Designing a minibinder for a Chitinilyticum monooxygenase

The target is an antibiotic biosynthesis monooxygenase from Chitinilyticum: MYIQTVIFSLHPDVPDEAFLPLAAELHDWLRRQPGFASYALYRGQGEWMDQIFWLSEPEAQEANRRFNASTLAPRLLALVDSHHHGFSGSCTDLSEWLKPPV

The starting design is an 89-residue minibinder: MEEDIEELKRIEKAFERALERMARYMEKQLSKLLKRYENASNEDEKDEILEEIFDAPDNYGDAVEAAERDFIKALRIVLRRMEEKRRRQ

The predicted pose of the binder on its target:
């Protein structure tokens, strides 16, 4: 499992009717990518966060390349004012450190 | 109704500004491609970058056309709400 998380703000002039259908198109596009596991979009106070889960890092990297070559990249970036924080990382397997069941 | 008219004005303005940002994004991407071409160390790399440069106008046109559809869809959403409100009145 590999996660990609971004916290971002939209330009003040961007209405929900311009952003949310495009975000739904992004979700549909992601579902067609090899290794896609899930996508969630969260509305905060004055900002947004999305999370993408992938089965592997290489699959996420390939999807990133295809995204940057698609029309989605310029269309979404034209709506985003700033990225506050980004995180990407692999799942850590904790099973070696878990206590055995009683 | 007046809130819906203001929303249509916001969508129009948002589309205009989005196109301006996409134009700046394309200019930035082209500048990066030209710099990569100048810094390329072999002919195979240069040839690949040159193909991206030749494709850039069409890729930009495709993105603009897709953006037009995005904002038409936004307008239709608001217009549908306005018509529904009018029928209930």
């Amino acid at each position: 499992m590999y996660i990609q998380t971004v916290i971002f703000s939209l330009h003040p002039d961007v209405p929900d009717e311009a952003f949310l259908p495009l975000a739904a198109e992004l979700h549909d596009w992601l579902r067609r990518q090899p290794g896609f596991a899930s996508y969630a979009l969260y509305r905060g106070q004055g900002e947004w966060m999305d999370q993408i889960f992938w089965l592997s890092e290489p699959e996420a990297q390939e999807a990133n390349r295809r995204f940057n070559a698609s029309t989605l990249a310029p269309r979404l970036l034209a709506l985003v004012d700033s990225h506050h924080h980004g995180f990407s990382g692999s799942c850590t397997d904790l099973s070696e450190w878990l206590k055995p069941p009683v | 109704m007046e809130e819906d008219i203001e929303e249509l004005k916001r969508i129009e303005k948002a589309f205009e500004r989005a196109l301006e940002r996409m134009a700046r994004y394309m200019e930035k991407q082209l500048s990066k491609l030209l710099k990569r071409y100048e810094n390329a160390s072999n002919e195979d790399e240069k040839d690949e970058i040159l193909e991206e440069i030749f494709d850039a106008p069409d890729n930009y046109g495709d993105a603009v056309e897709a953006a037009e559809r995005d904002f038409i869809k936004a307008l239709r959403i608001v217009l549908r709400r306005m018509e529904e409100k009018r029928r209930r009145q």

The site on the target combines a loop, carrying His11, Asp13, Val14 and Pro15, with helical stretches from Glu17 to Glu25 and from Asn68 to Leu79. Small nonpolar residues such as Pro74 and Ala78 lie among charged ones such as Glu17 and Arg75, and the binder lays two helices across this surface. All structures and outcomes here are a computer model's predictions, with nothing measured in the lab.

Each candidate is made from the working design, meaning the best one so far, and compared with it.

1. Q: In binder helix 1, Tyr25 rests against the target's Pro74 and Leu77. What does Y25W do? A: The ranking is essentially unchanged, so the starting design stays. Tryptophan meets the same residues, which suggests that its larger ring adds little to what tyrosine already covers.

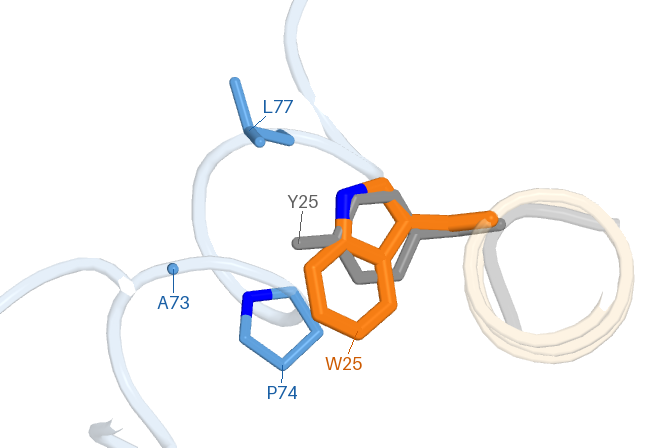
Y25W near target Ala73, Pro74 and Leu77, with the old side chain gray, the new one orange and target residues blue. Dashes in these pictures mark polar contacts in a single prediction; a bond that most other predictions lack is treated as absent in the text.

2. Q: In binder helix 2, Asp70 forms a salt bridge with target Arg75 while sitting near the like-charged Glu25, and Arg81 lies against target Glu17 in another salt bridge. How do D70W and R81N fare together? A: The candidate ranks far lower and is dropped. It cannot be placed reliably on the target, so its contacts are unknown. Losing the charge pairs is a plausible cause, though the mutations' effects cannot be separated.

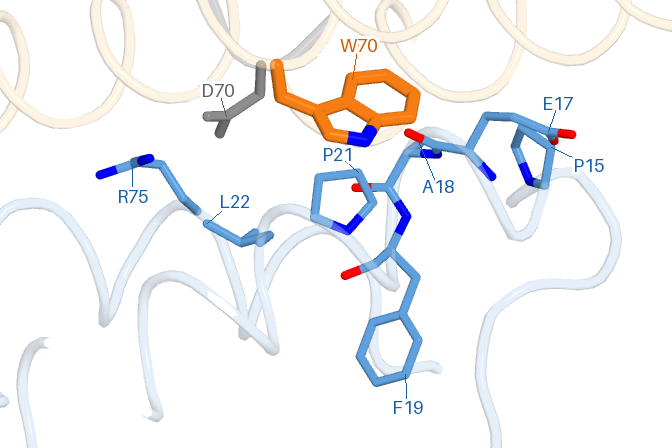
D70W overlaid on the working design's pose, near target residues including Pro21, Leu22 and Arg75.

3. Q: Binder Ala14, in helix 1, touches target Asp13, and Tyr25 touches target Pro74 and Leu77. What if A14V accompanies Y25W? A: This pair is expected to help, and both mutations enter the working design. The new valine meets the target's Val14 and Pro15, while Trp25 keeps only Pro74. Elsewhere, binder Arg10 reaches Asp13, binder Met22 trades Ala78 for Arg75, and binder Ala63 loses Pro74. Since Y25W alone makes little difference, the gain probably depends on valine, whose branched side chain suits the nonpolar part of the loop.

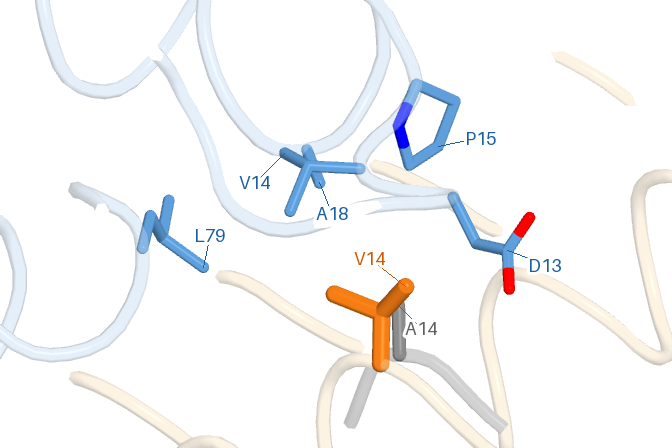
A14V beside target Asp13, Val14, Pro15, Ala18 and Leu79.

4. Q: Glu7 in binder helix 1 sits close to another negative side chain, the target's Glu17. What comes of E7L? A: The candidate is predicted to bind more tightly and becomes the working design. Leu7 settles against target Pro15, so the mutation likely both relieves repulsion and adds nonpolar packing. The gain comes despite lost packing between binder Arg10, Val14 and Ala74 and target Asp13, Pro15 and Glu17, respectively.

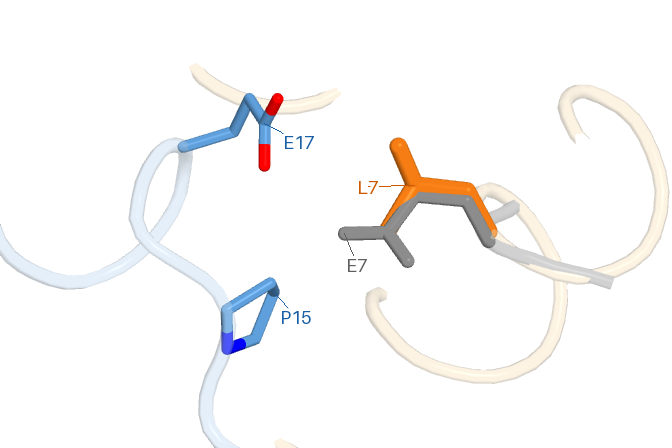
E7L with target Pro15 and Glu17.

5. Q: Binder Leu50, in helix 2, has no lasting contact with the target. Does L50K matter? A: It ranks about level and is not kept. Lysine finds no partner on the target either, so the added charge seems too remote to affect the interface.

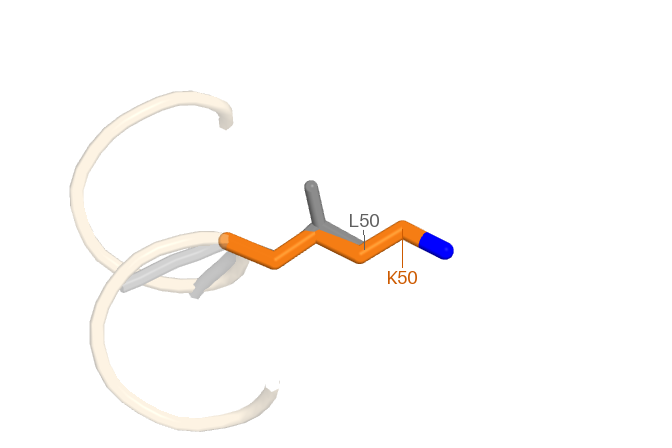
L50K, with no target residue near enough to draw.

6. Q: Lys13 in binder helix 1 also lacks a steady target partner. What about K13R? A: Predicted binding hardly moves, and lysine stays. Binder Arg10 regains its packing against target Asp13, but the new arginine makes no stable contact. Swapping one positive side chain for another here probably changes little that the target encounters.

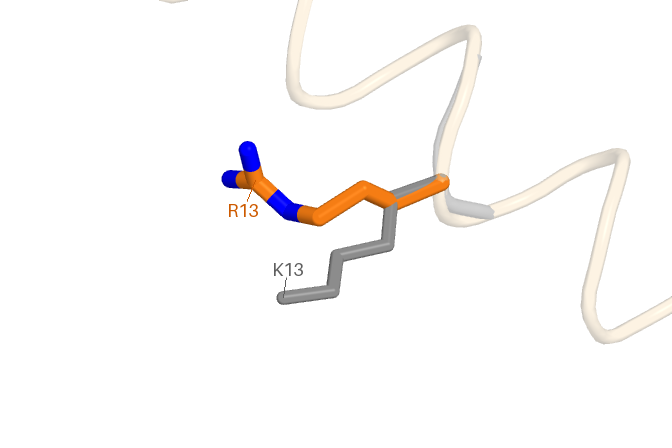
K13R, with no target residue within drawing range.

7. Q: Binder Met22, in helix 1, lies against target Pro74 and Arg75. What is the effect of M22A? A: The candidate is predicted to bind much more weakly, so methionine stays. Alanine only grazes Pro74. Binder Arg21 loses its hydrogen bond and packing with target His11, and binder Phe15 loses target Ala18. New contacts from binder Arg10 to Asp13, and from binder Arg17 to His11 and Ala78, do not compensate. Methionine's long, flexible chain probably fills space that keeps the helix seated.

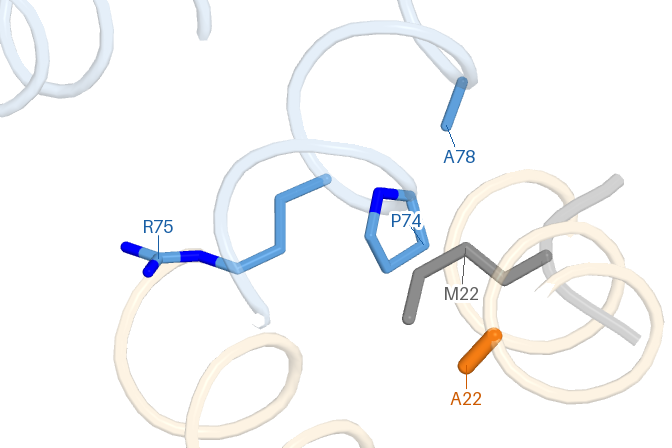
M22A among target Pro74, Arg75 and Ala78.

8. Q: Arg21 in binder helix 1 presses against target His11 and Ala78, hydrogen bonding to the histidine and to the alanine's backbone. Pro57, in helix 2, has no steady target contact. What follows from R21L with P57K? A: The ranking falls steeply, and neither is kept. The binder takes a different pose, with Leu21 against target Thr5 and Phe87 and Lys57 unengaged. Leucine cannot supply arginine's hydrogen bonds, which may explain the move, though replacing proline could also alter the binder's shape.

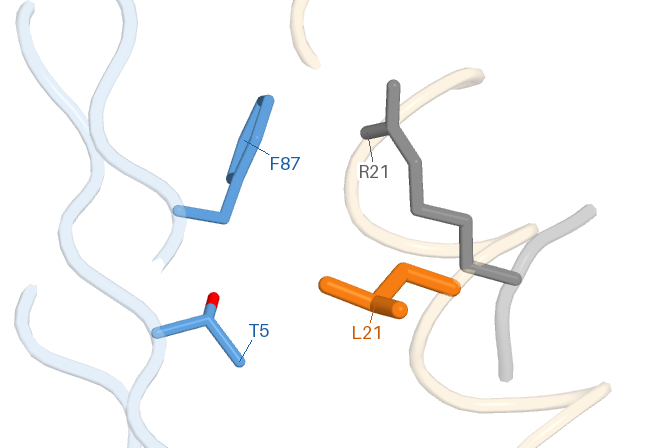
R21L near target Thr5 and Phe87, with the working design overlaid on the candidate's pose.

9. Q: Binder Met26, in helix 1, has no regular target contact, and Ala67, in helix 2, just brushes target Arg75. What do M26F and A67L bring? A: No clear change is predicted, and the working design stands. Phe26 finds no partner and Leu67 still only brushes Arg75, although binder Ala18 now meets target Ala78. The extra bulk appears to be accommodated without much useful packing.

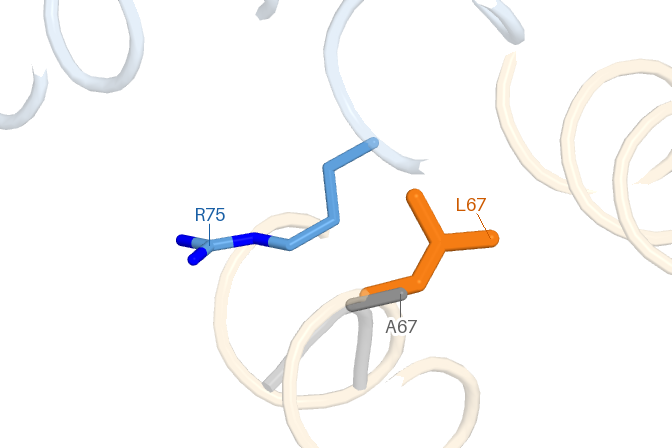
A67L next to target Arg75.

10. Q: With binder Arg21 hydrogen bonded to target His11 and Ala78, and binder Ala67 skimming Arg75, how does R21M plus A67W compare? A: It ranks far lower and is set aside. In a changed pose, Met21 touches target Phe87, while Trp67 lies against Tyr42, Gln51 and Phe53 and hydrogen bonds to Gln51. Methionine is long but lacks arginine's polar tip, and tryptophan may crowd the original interface. Either could contribute.

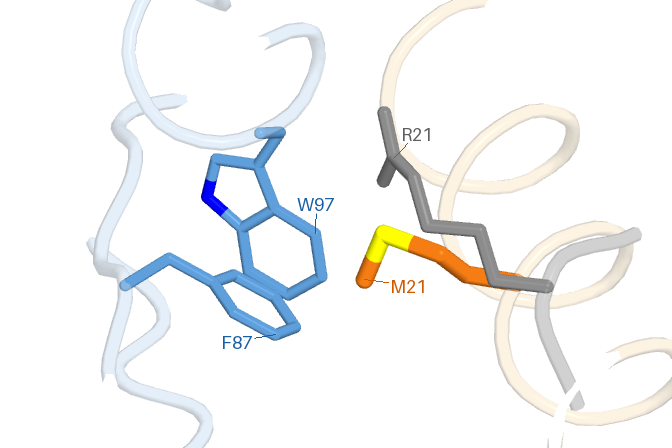
R21M near target Phe87 and Trp97, with the working design overlaid on the candidate's pose.

11. Q: What happens when R21L, at the binder's link to target His11 and Ala78, is paired with M26F, at a position without steady contact? A: The combination is expected to hurt and is not adopted. The binder relocates, putting Leu21 on target Thr5 and Phe87 and Phe26 on Tyr42. Because M26F is tolerated in candidate 9, the loss of arginine's hydrogen bonds is the likelier cause.

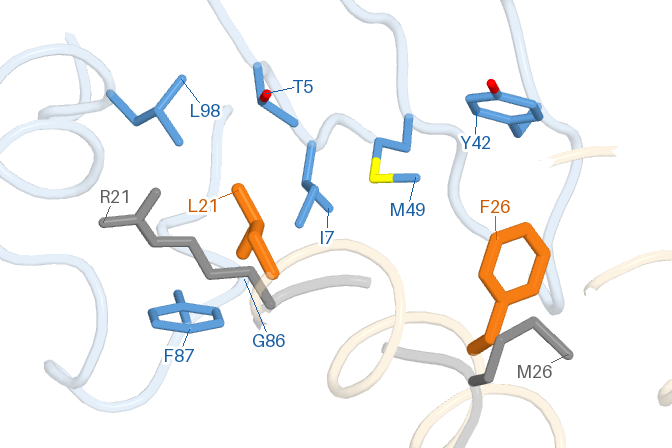
R21L and M26F near target residues including Thr5, Tyr42 and Phe87, with the working design overlaid on the candidate's pose.

12. Q: Gln29 in binder helix 1 makes no persistent target contact, whereas Arg21 engages target His11 and Ala78. Where does R21L with Q29F rank? A: Far below the working design, which is retained. No dependable pose emerges, so there are no new contacts to explain the result, though it fits a need for arginine at position 21.

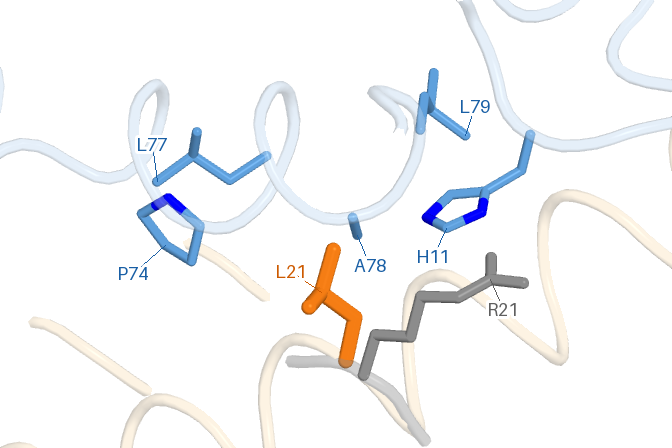
R21L overlaid on the working design's pose, near target residues including His11, Leu77 and Ala78.

13. Q: Binder Ala63, in helix 2, sits against target Thr71. What if A63V joins R21L, which replaces the partner of target His11 and Ala78? A: Much weaker binding is predicted, and both are discarded. The pose shifts, bringing Leu21 to target Thr5 and Trp97 and Val63 to Tyr42. The missing arginine is again a suspect, but valine might also fit poorly beside Thr71.

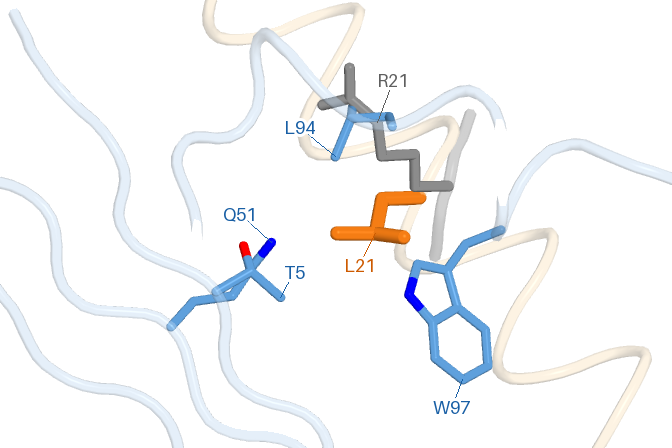
R21L near target Thr5, Gln51, Leu94 and Trp97, with the working design overlaid on the candidate's pose.

14. Q: The binder's Val14 touches the target's own Val14, and its Arg21 holds target His11 and Ala78. How do V14T and R21M do? A: They are expected to hurt badly and are not carried forward. The binder sits elsewhere, with Thr14 on target Ile3 and Cys91 and Met21 on Thr5 and Trp97. Both mutations plausibly disturb contact with the loop, one by adding a hydroxyl to a nonpolar patch and the other by removing hydrogen bond donors.

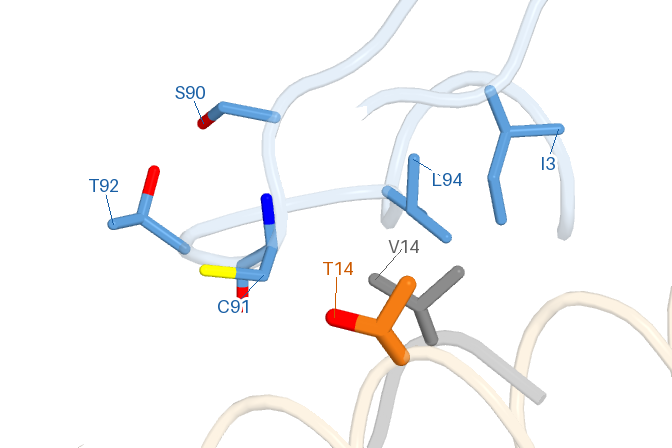
V14T near target residues including Ile3 and Cys91, with the working design overlaid on the candidate's pose.

15. Q: In binder helix 1, Arg10 hydrogen bonds to the backbone of target Asp13, and Trp25 covers target Pro74. What results from R10K with W25Y? A: The two designs rank much alike, so Arg10 and Trp25 remain. Lys10 leans on Asp13, Tyr25 touches Pro74 and Leu77, and binder Met26 also reaches Pro74. Keeping a positive charge and an aromatic ring seems sufficient, which supports valine as the main contributor in candidate 3.

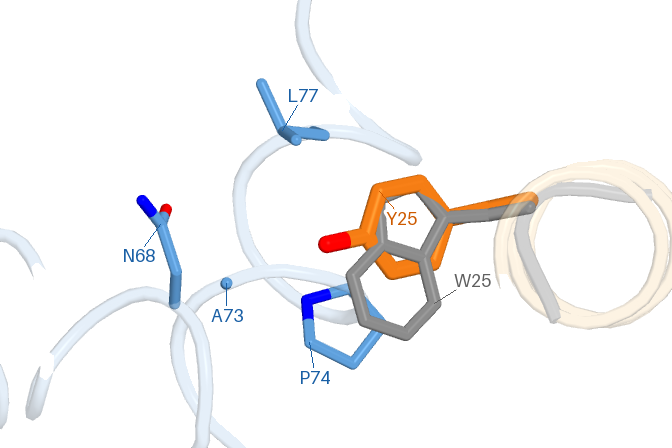
W25Y with target Asn68, Ala73, Pro74 and Leu77.

16. Q: Binder Ala67 has only a glancing contact with target Arg75. What does A67L do alone? A: It leaves the ranking about where it is and is not retained. Leucine's contact with Arg75 is just as faint. Binder Ala18 gains target Ala78 and binder Trp25 gains Leu77, while binder Ala63 loses Thr71, small adjustments that may cancel out.

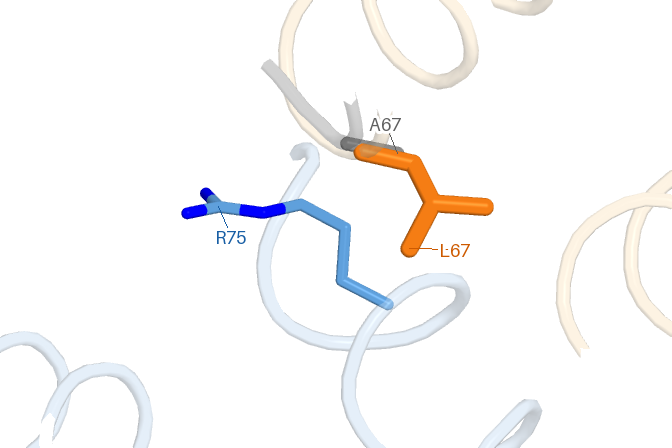
A67L and the target's Arg75.

17. Q: The binder's Leu79, in helix 2, has no consistent contact with the target. How does L79Y fare? A: It is expected neither to help nor to hurt, and leucine stays. Tyrosine is equally unengaged, so its ring and hydroxyl presumably add nothing to the interface.

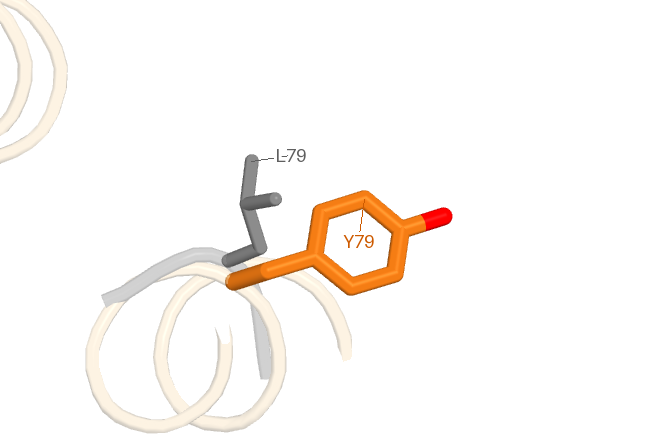
L79Y, with no target residue close enough to show.

18. Q: In binder helix 2, Ala74 lightly touches target Glu17 and Ala18, and Val78 rests on Glu17. What do A74N and V78E do together? A: The candidate ranks much lower and is rejected. In a different pose, Asn74 contacts target Ala37 and hydrogen bonds to its backbone, while Glu78 grazes Leu55. In the original pose, glutamate would probably repel Glu17 and asparagine might be cramped, but neither is tested alone.

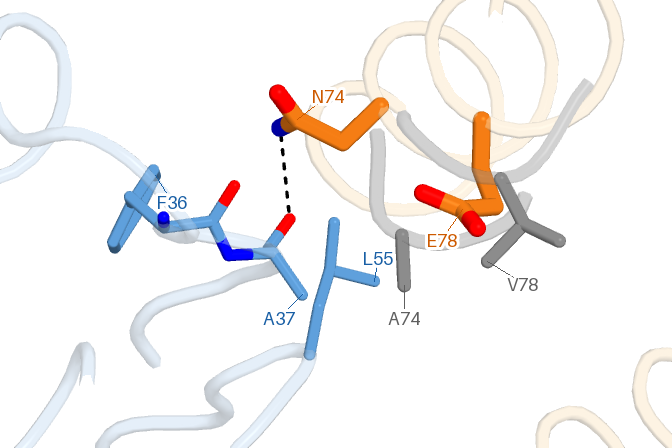
A74N and V78E near target Phe36, Ala37 and Leu55, with the working design overlaid on the candidate's pose.

19. Q: Asp62 in binder helix 2 only just reaches target Thr71. Does D62S change anything? A: Predicted binding is about the same, and aspartate stays. Serine makes a similarly marginal contact, suggesting that charge matters little at this edge.

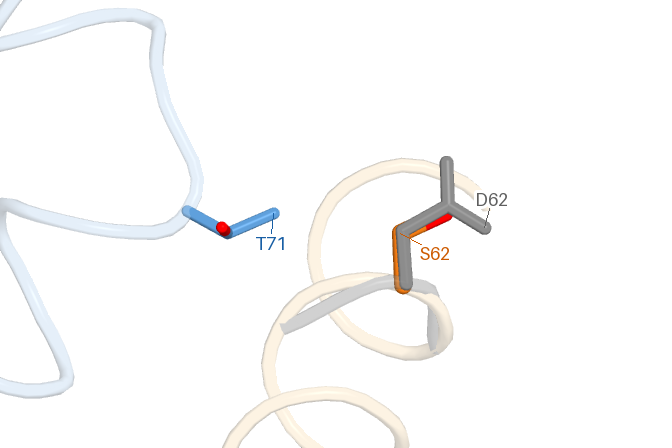
D62S beside target Thr71.

The best design overall carries E7L, A14V and Y25W. It ranks higher than the start, and its interface is modelled with confidence.

Its sequence is: MEEDIELLKRIEKVFERALERMARWMEKQLSKLLKRYENASNEDEKDEILEEIFDAPDNYGDAVEAAERDFIKALRIVLRRMEEKRRRQ

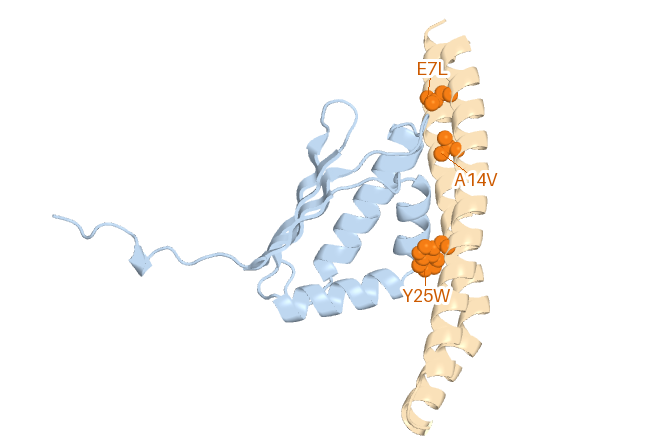
The whole final complex, with the target pale blue, the binder pale orange and the side chains that differ from the start as orange spheres.

What does this target want from a binder? Along helix 1, the predictions favor nonpolar side chains facing the target's loop: leucine at 7 against Pro15, and valine at 14 against Val14. They favor arginine at 21, hydrogen bonding to His11 and the Ala78 backbone. Every candidate lacking it ranks lower and either moves or has no reliable pose, although each also carries a second mutation. Position 22 does better with methionine's reach toward target Pro74 and Arg75 than with alanine, while either tyrosine or tryptophan serves at 25.

Along helix 2, the predictions favor keeping binder Asp70 and Arg81 opposite target Arg75 and Glu17, and small nonpolar residues at 74 and 78, though this evidence comes from paired mutations. Extra bulk at 67 and changes away from the interface offer no predicted gain. The things to avoid are negative charge near target Glu17, a short side chain at binder position 22, and trading the interface's hydrogen bonds and salt bridges for nonpolar bulk.